# Designing a minibinder against a nuclear transport factor 2 family protein

The target is a nuclear transport factor 2 family protein from Parafrankia.

Target sequence: MTAPQPGQAGPLTAQQANPLGQLNQVTRLVTTLLSAWNESDPGRRTDVLETCCAPEISYVNPISAAQGPAAVADLIGAINTQFPGIAPHRTSGIDFHHTHARFSWVMRDRAGQELLAGFDIVTLTPDQARIASVVTFFGPLPPATVTYTYEMR

Starting binder sequence: MISISVRLYRADSGRLASEQRLPMPKASLNQVRANARFLVRLYAGGGDVRPADPDDDDDDDEPLEQDEARAVLPVPAGGLADFNVKVTIRRRRS

Here is the predicted structure of the unmutated complex.
Amino acid sequence: MTAPQPGQAGPLTAQQANPLGQLNQVTRLVTTLLSAWNESDPGRRTDVLETCCAPEISYVNPISAAQGPAAVADLIGAINTQFPGIAPHRTSGIDFHHTHARFSWVMRDRAGQELLAGFDIVTLTPDQARIASVVTFFGPLPPATVTYTYEMR
Amino acid sequence: MISISVRLYRADSGRLASEQRLPMPKASLNQVRANARFLVRLYAGGGDVRPADPDDDDDDDEPLEQDEARAVLPVPAGGLADFNVKVTIRRRRS
Repeated sequence: MTAPQPGQAGPLTAQQANPLGQLNQVTRLVTTLLSAWNESDPGRRTDVLETCCAPEISYVNPISAAQGPAAVADLIGAINTQFPGIAPHRTSGIDFHHTHARFSWVMRDRAGQELLAGFDIVTLTPDQARIASVVTFFGPLPPATVTYTYEMR
Repeated sequence: MISISVRLYRADSGRLASEQRLPMPKASLNQVRANARFLVRLYAGGGDVRPADPDDDDDDDEPLEQDEARAVLPVPAGGLADFNVKVTIRRRRS
């Protein structure tokens, strides 16, 4: 992580409007987010997430939700304890428009076995410096013929 | 056509709270088993997994395998609730 440079203004902030620079920044933020899964030390994991996540980051998957980088780190840590060495590997390019990105992933264990696939939708902060939210879905989209029953009990 | 279904039933009422279908169009049966086992353990948070009761499995459908676990999960209203997680490997006849 590079320490911030106070008083650094001008051309670097103008680069935020560059569409190619935005894609590179999104790719860097996503790569950093996924790399947190490779950190075994809880303090380092939180530190990594603080470099790419907003303090108020919202993270939601089908199982649970977390708010803040420390809570996301705890969520990752619980899974890593249960499945040592498990980590997501991005399996697609990154689509990006406005402040939203999407990509697919697969969870692999230490032996390289693919245990679960899914995709994420990521939203950046308005200044595009950090990840503001992550929504995770498991599996590919179900076929159009699948019907779900809505229960009102 | 092999898929995995994940159903969450509220433990207090038996009500189906959610269902997900995960198609596995090119996976071997062993790969599907690995995914299903991973899912049930992921929902259970490292708790004990047990096979669901296999009786009453009729030959009319092709439910290949089913596992069940208790899970304590967050709910949208806030807080935690108890669920029974049922993970089923399915094969659809043509």

All structures and binding effects described here are computed predictions, and none is an experimental measurement.

## 1. Q31→S

Each mutant is made from, and compared with, the best design so far, called the template; at first this is the starting binder. Binder Q31, in helix 1, hydrogen bonds to the backbone of target E114. The predicted effect of Q31→S on binding is unfavorable.

No reliable bound arrangement emerges for this mutant, so its contacts cannot be described. Serine may simply be too short to reach the backbone that glutamine reaches. The template keeps Q31.

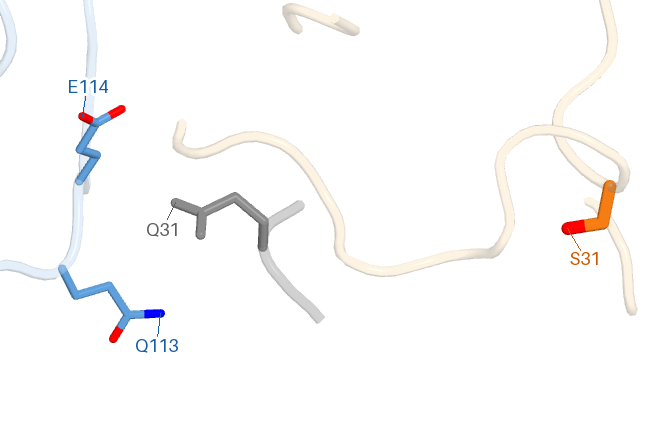
Q31→S laid onto the template's pose near target Q113 and E114, with the old side chain in gray, the new one in orange and target residues in blue. Each close-up shows one of several predicted models, with close polar atoms joined by dashes; only those that persist from model to model count as bonds in the text.

## 2. E19→P

Binder E19 lies in strand 2 and only grazes target Y148. After E19→P, the binder is expected to bind more loosely.

Again the binder cannot be placed with confidence. Proline lacks a backbone NH and restricts backbone angles, so it probably disturbs the strand. E19 stays.

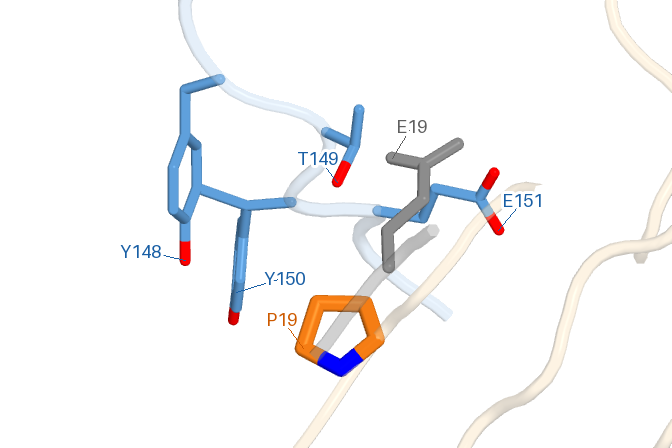
E19→P with target Y148, T149, Y150 and E151.

## 3. N35→T

Binder N35, in helix 1, hydrogen bonds to the backbone of target E114 and rests against target L115. The predicted call on N35→T is that it enhances binding.

T35 bonds to the backbone of target L115 instead, and touches both L115 and L116. Elsewhere, binder Q20 gains contact with target P62, and binder L39 with target F138. Threonine probably suits this spot because it offers a hydroxyl for the backbone and a methyl group for the leucines. This mutant becomes the template.

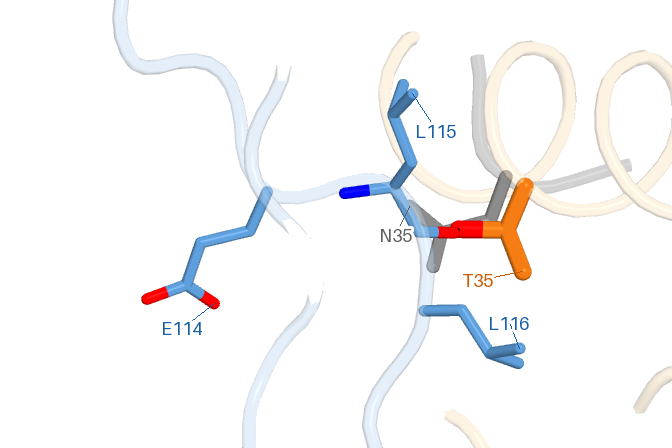
N35→T with target E114, L115 and L116.

## 4. D58→E

Binder D58 sits in a loop and makes no lasting contact with the target. With D58→E, the modelled hold of the binder on the target is about the same.

E58 finds no steady partner either. Lengthening a side chain while keeping its charge presumably matters little outside the interface. The template keeps D58.

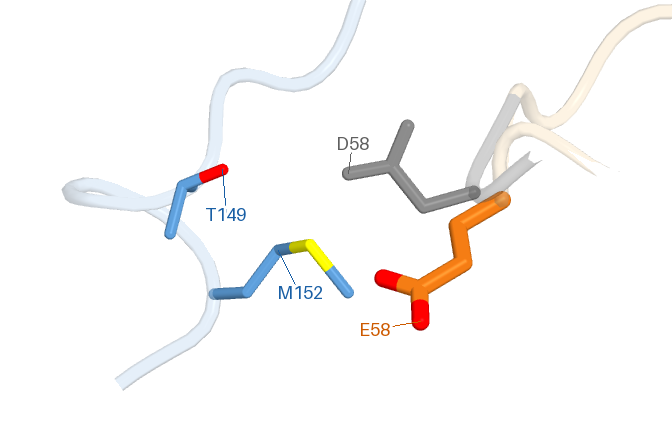
D58→E with target T149 and M152.

## 5. F38→E

Binder F38, in helix 1, nestles among target F83, I86, L115 and L116. The computed consequence of F38→E is greatly weakened binding.

The mutant yields no trustworthy complex. The likely reason is that glutamate removes a large nonpolar surface and brings a charge to a hydrophobic patch, where it would have to shed water with nothing to compensate. F38 stays.

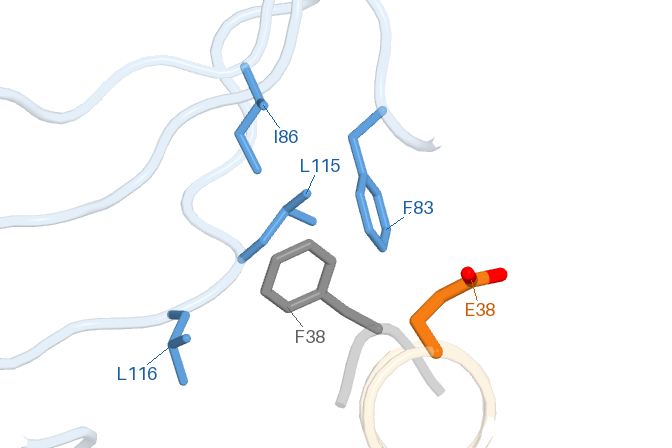
F38→E with target F83, I86, L115 and L116.

## 6. D59→P

Binder D59 belongs to an acidic loop and has no steady partner on the target. The prediction for D59→P gives its effect on binding as favorable.

P59 does not engage the target either, but contacts appear elsewhere. Binder D60 hydrogen bonds to the backbone of target T147, binder R21 meets target V146, and binder L42 meets target F83. Proline may restrict the loop in a useful way, although the contacts do not establish this. The replacement is carried forward.

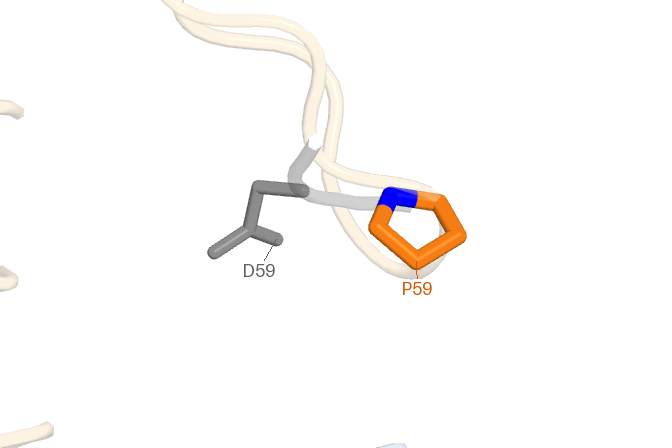
D59→P with the old binder laid onto the new pose and no target residue near enough to draw.

## 7. L39→V

Binder L39, in helix 1, lies against target L116 and F138. After L39→V, the binder is predicted to bind much as before.

V39 only brushes target L116, and binder Q20, R21 and L22 lose their contacts with target P62, V146 and G139, respectively. A smaller aliphatic side chain seems tolerable here, and lost contacts do not always carry a predicted cost. The template keeps L39.

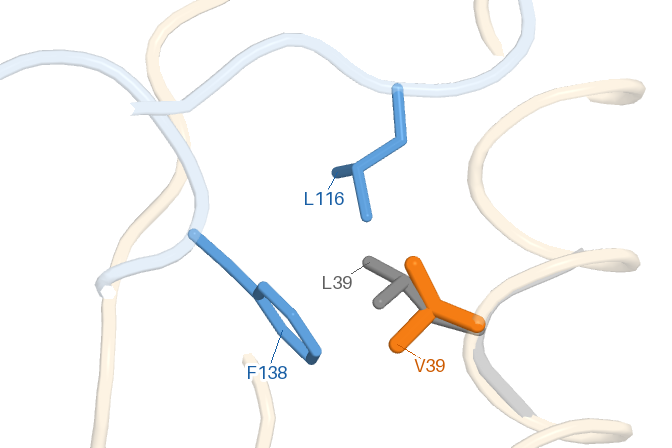
L39→V with target L116 and F138.

## 8. A34→R

Binder A34, in helix 1, scarcely reaches target Q113. For A34→R, the predicted call is enhanced binding.

R34 hydrogen bonds to target Q113 and to the backbone of target E114, while lying against Q113 and L115. Arginine's length probably lets it span the gap, with its carbon chain supplying packing and its guanidinium group donating hydrogen bonds. The bond to E114 involves the backbone, so it should not be read as a salt bridge. This mutant is the new template.

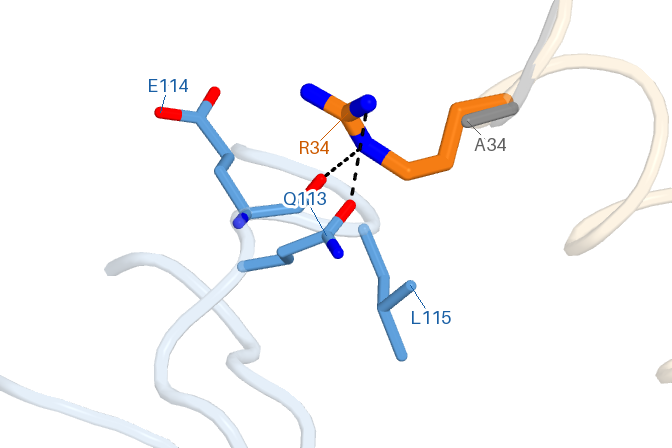
A34→R with target Q113, E114 and L115.

## 9. F38→M

Binder F38 still occupies the patch formed by target F83, I86, L115 and L116. With F38→M, the binder's computed hold on the target loosens.

M38 touches the same residues, and binder D60 gains contact with target V146. However, binder R34 loses its bond to the target E114 backbone, and binder L42 parts from target F138. Flexible methionine probably fills the site less well than a rigid ring. Together with F38→E, this suggests that both shape and hydrophobicity matter. F38 is retained.

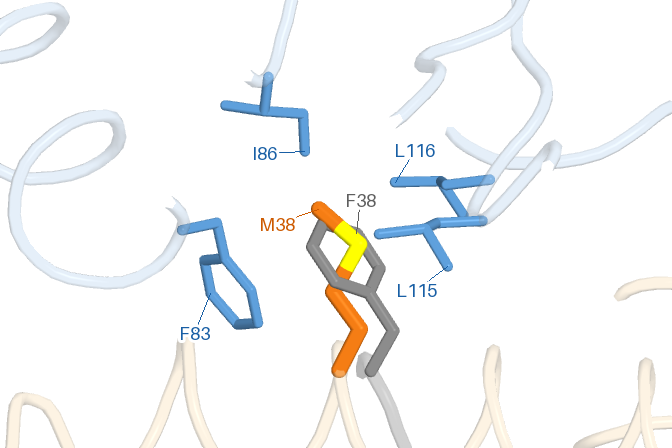
F38→M with target F83, I86, L115 and L116.

## 10. R34→H

Binder R34 bonds to target Q113 and the E114 backbone, and leans on target Q113 and L115. The predicted consequence of R34→H is weakened binding.

H34 keeps only the packing against Q113. Histidine, like the original alanine, seems too short to reach the hydrogen bond partners available to arginine. R34 stays.

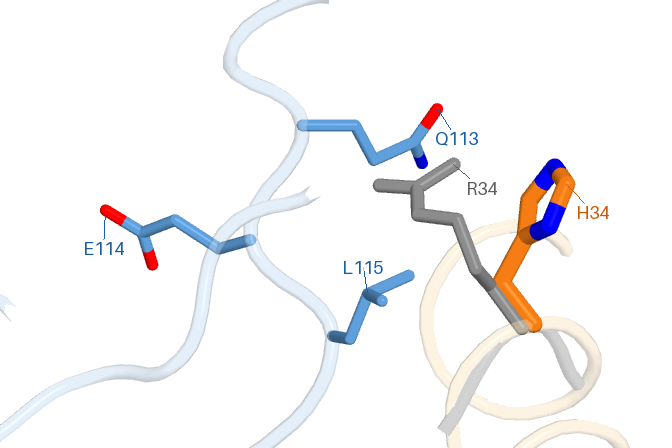
R34→H with target Q113, E114 and L115.

## 11. L39→Y

Binder L39 contacts target L116 and F138 in the template. The prediction for L39→Y rates its effect on binding as strongly unfavorable.

Y39 touches the same pair, and a hydrogen bond appears from binder R41 to the backbone of target Q82. Binder P23 loses contact with target L141, and binder R34 with target L115. These shifts hardly explain so large a drop. Since leucine and valine perform alike, tyrosine's bulk or its hydroxyl may be hard to accommodate. The template keeps L39.

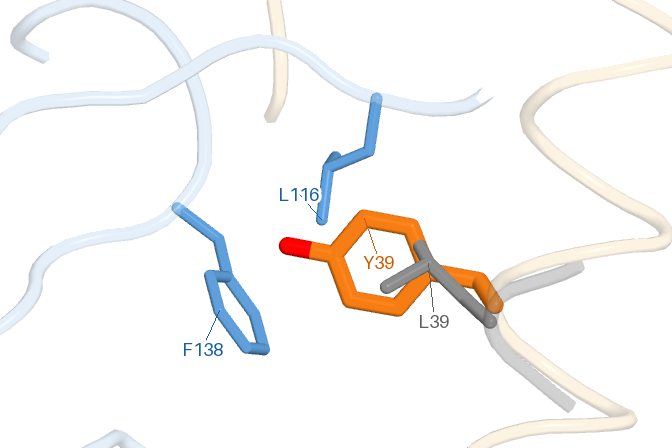
L39→Y with target L116 and F138.

## 12. R21→V/D48→E

In the current template, binder R21 in strand 2 only skims target P140, P142, V146 and T147, while binder D48 sits in a loop without lasting target contact. After R21→V/D48→E, the binder is expected to bind more tightly.

V21 settles against target V146 and Y148, whereas E48 remains unengaged. Target T149 gains a hydrogen bond from binder R7, packing from binder L16 and a bond between its backbone and binder E19. Valine favors strands and suits nonpolar neighbors, which offers a plausible explanation, but neither replacement is tested alone. Both enter the template.

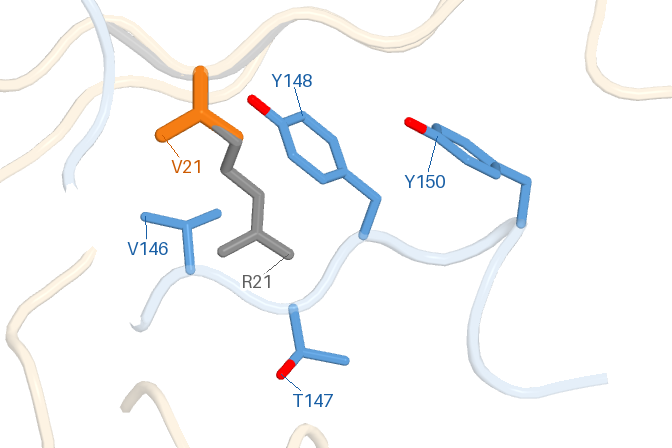
R21→V with target V146, T147, Y148 and Y150.

## 13. Q20→V

Binder Q20, in strand 2, rests on target P62. The predicted call on Q20→V is that it reduces binding.

V20 makes only a glancing contact with target F138. Binder R7 loses its bond to target T149, binder L16 its packing there, and binder E19 its packing against target Y148. Valine may be too short to reach P62, letting the sheet sit differently on the target. Q20 is retained.

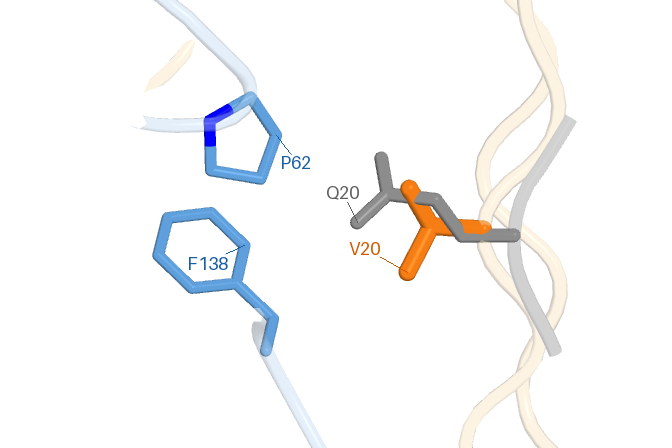
Q20→V with target P62 and F138.

## 14. T35→N/G46→N

Binder T35 bonds to the backbone of target L115 and touches L115 and L116, while binder G46, in a loop, grazes target Q82. With T35→N/G46→N, the modelled hold on the target loosens.

N35 only brushes target E114, L115 and L116, and N46 still just grazes Q82. The backbone of binder G45 gains a bond to Q82, but binder R34 loses its bond to the E114 backbone and binder L42 leaves target F138. The result agrees with the earlier advantage of threonine at position 35, although G46→N may contribute. Neither replacement is kept.

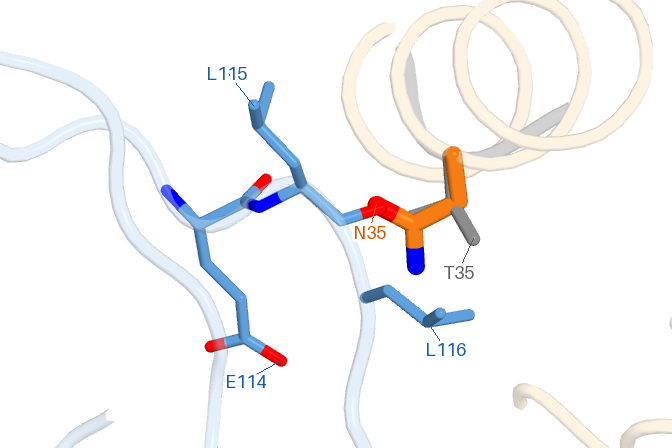
T35→N with target E114, L115 and L116.

## 15. D60→L/P74→S

Binder D60, in the acidic loop, now makes only marginal contact with target T147, and binder P74 in strand 4 sits against target S64. The computed consequence of D60→L/P74→S is weaker binding.

Neither new residue holds a steady target contact, although binder Y43 gains one with target F138. Losing the proline's packing or exposing a leucine to water could each be costly, and this mutant cannot separate them. The template is unchanged.

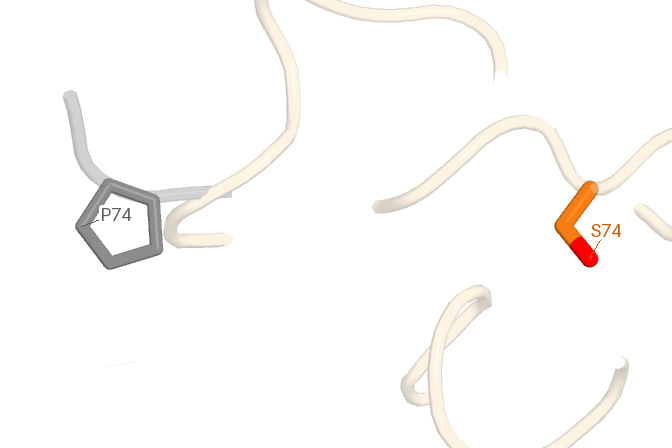
P74→S with the old binder laid onto the new pose and no target residue within drawing range.

## 16. P23→M

Binder P23, in strand 2, fits against target P140, P142 and P143. The predicted effect of P23→M on binding is unfavorable.

M23 keeps target P142 and P143 but trades P140 for V146. The contacts of binder R7 and L16 with target T149 disappear, as does the packing of binder E19 against target Y148. A compact, rigid ring probably matches this proline-rich loop better than a long, flexible chain. P23 stays.

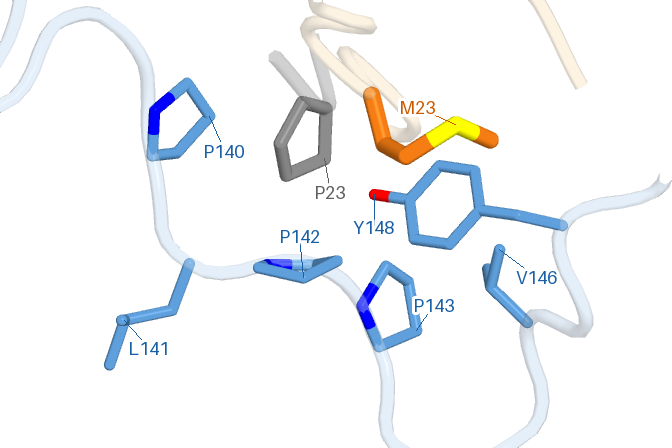
P23→M with target P140, L141, P142, P143, V146 and Y148.

## 17. G45→L

Binder G45, in the loop after helix 1, lightly touches target Q82. After G45→L, the binder is predicted to bind more loosely.

L45 gains packing against target I79 and Q82, while binder E19 loses its packing against target T149. The contacts alone do not explain the outcome. Glycine may permit a backbone turn that leucine strains. The template keeps G45.

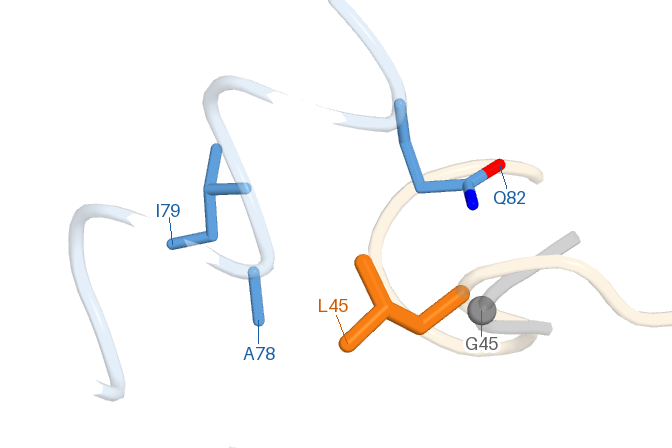
G45→L with target A78, I79 and Q82.

## 18. M1→G

Binder M1, at the start of the chain, lies against target P143. For M1→G, the predicted call is reduced binding.

G1 has no lasting target contact. Binder Q20 gains a bond to the backbone of target F138, but target T149 loses its bond with binder R7, along with its backbone bond and packing with binder E19. Methionine may help position the target loop that leads toward T149. M1 is retained.

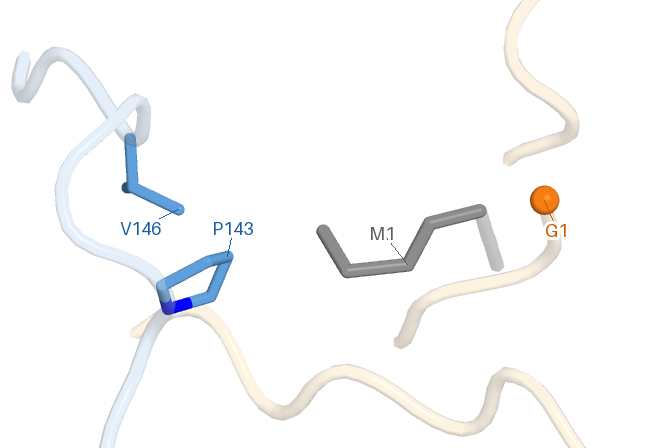
M1→G with target P143 and V146.

## The resulting design

The best design is mutant 12, which carries R21→V/A34→R/N35→T/D48→E/D59→P relative to the start. It is predicted to bind far better than the starting binder, and its interface is modelled with confidence.

Final binder sequence: MISISVRLYRADSGRLASEQVLPMPKASLNQVRRTARFLVRLYAGGGEVRPADPDDDDPDDEPLEQDEARAVLPVPAGGLADFNVKVTIRRRRS

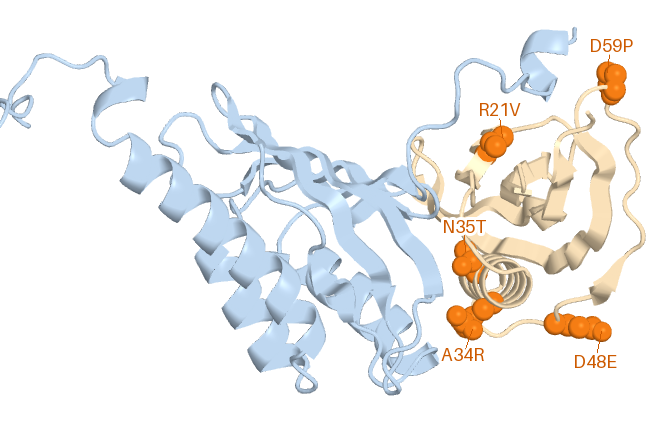
The whole final complex, with the target in pale blue, the binder in pale orange and the side chains that differ from the start as orange spheres.

## What this target wants from a binder

The predictions favor a hydrophobic face on binder helix 1. Phenylalanine is preferred at position 38, against target F83, I86, L115 and L116. Position 39 accepts leucine or valine, and binder L42, though never varied, covers target I63, I79, F83 and F138. Beside this face, the predictions favor side chains that combine packing with hydrogen bonds to target Q113 through L115: glutamine at binder position 31 supplies a bond, while arginine at 34 and threonine at 35 supply both.

The binder's sheet and nearby loops meet the target stretch from F138 to T149. Here the favored design has M1, V21 and P23 for nonpolar packing, with R7, L16 and E19 gathered around target T149 and Q20 reaching target P62. Away from direct contact, proline is favored at binder position 59.

The predictions argue most strongly against glutamate at binder position 38 and tyrosine at 39. They also disfavor proline at 19, methionine at 23 or 38, leucine in place of G45, and the shorter side chains tried at 1, 20, 31 and 34. Keeping or adding local contacts is not enough, so a replacement should also leave the rest of the interface well seated.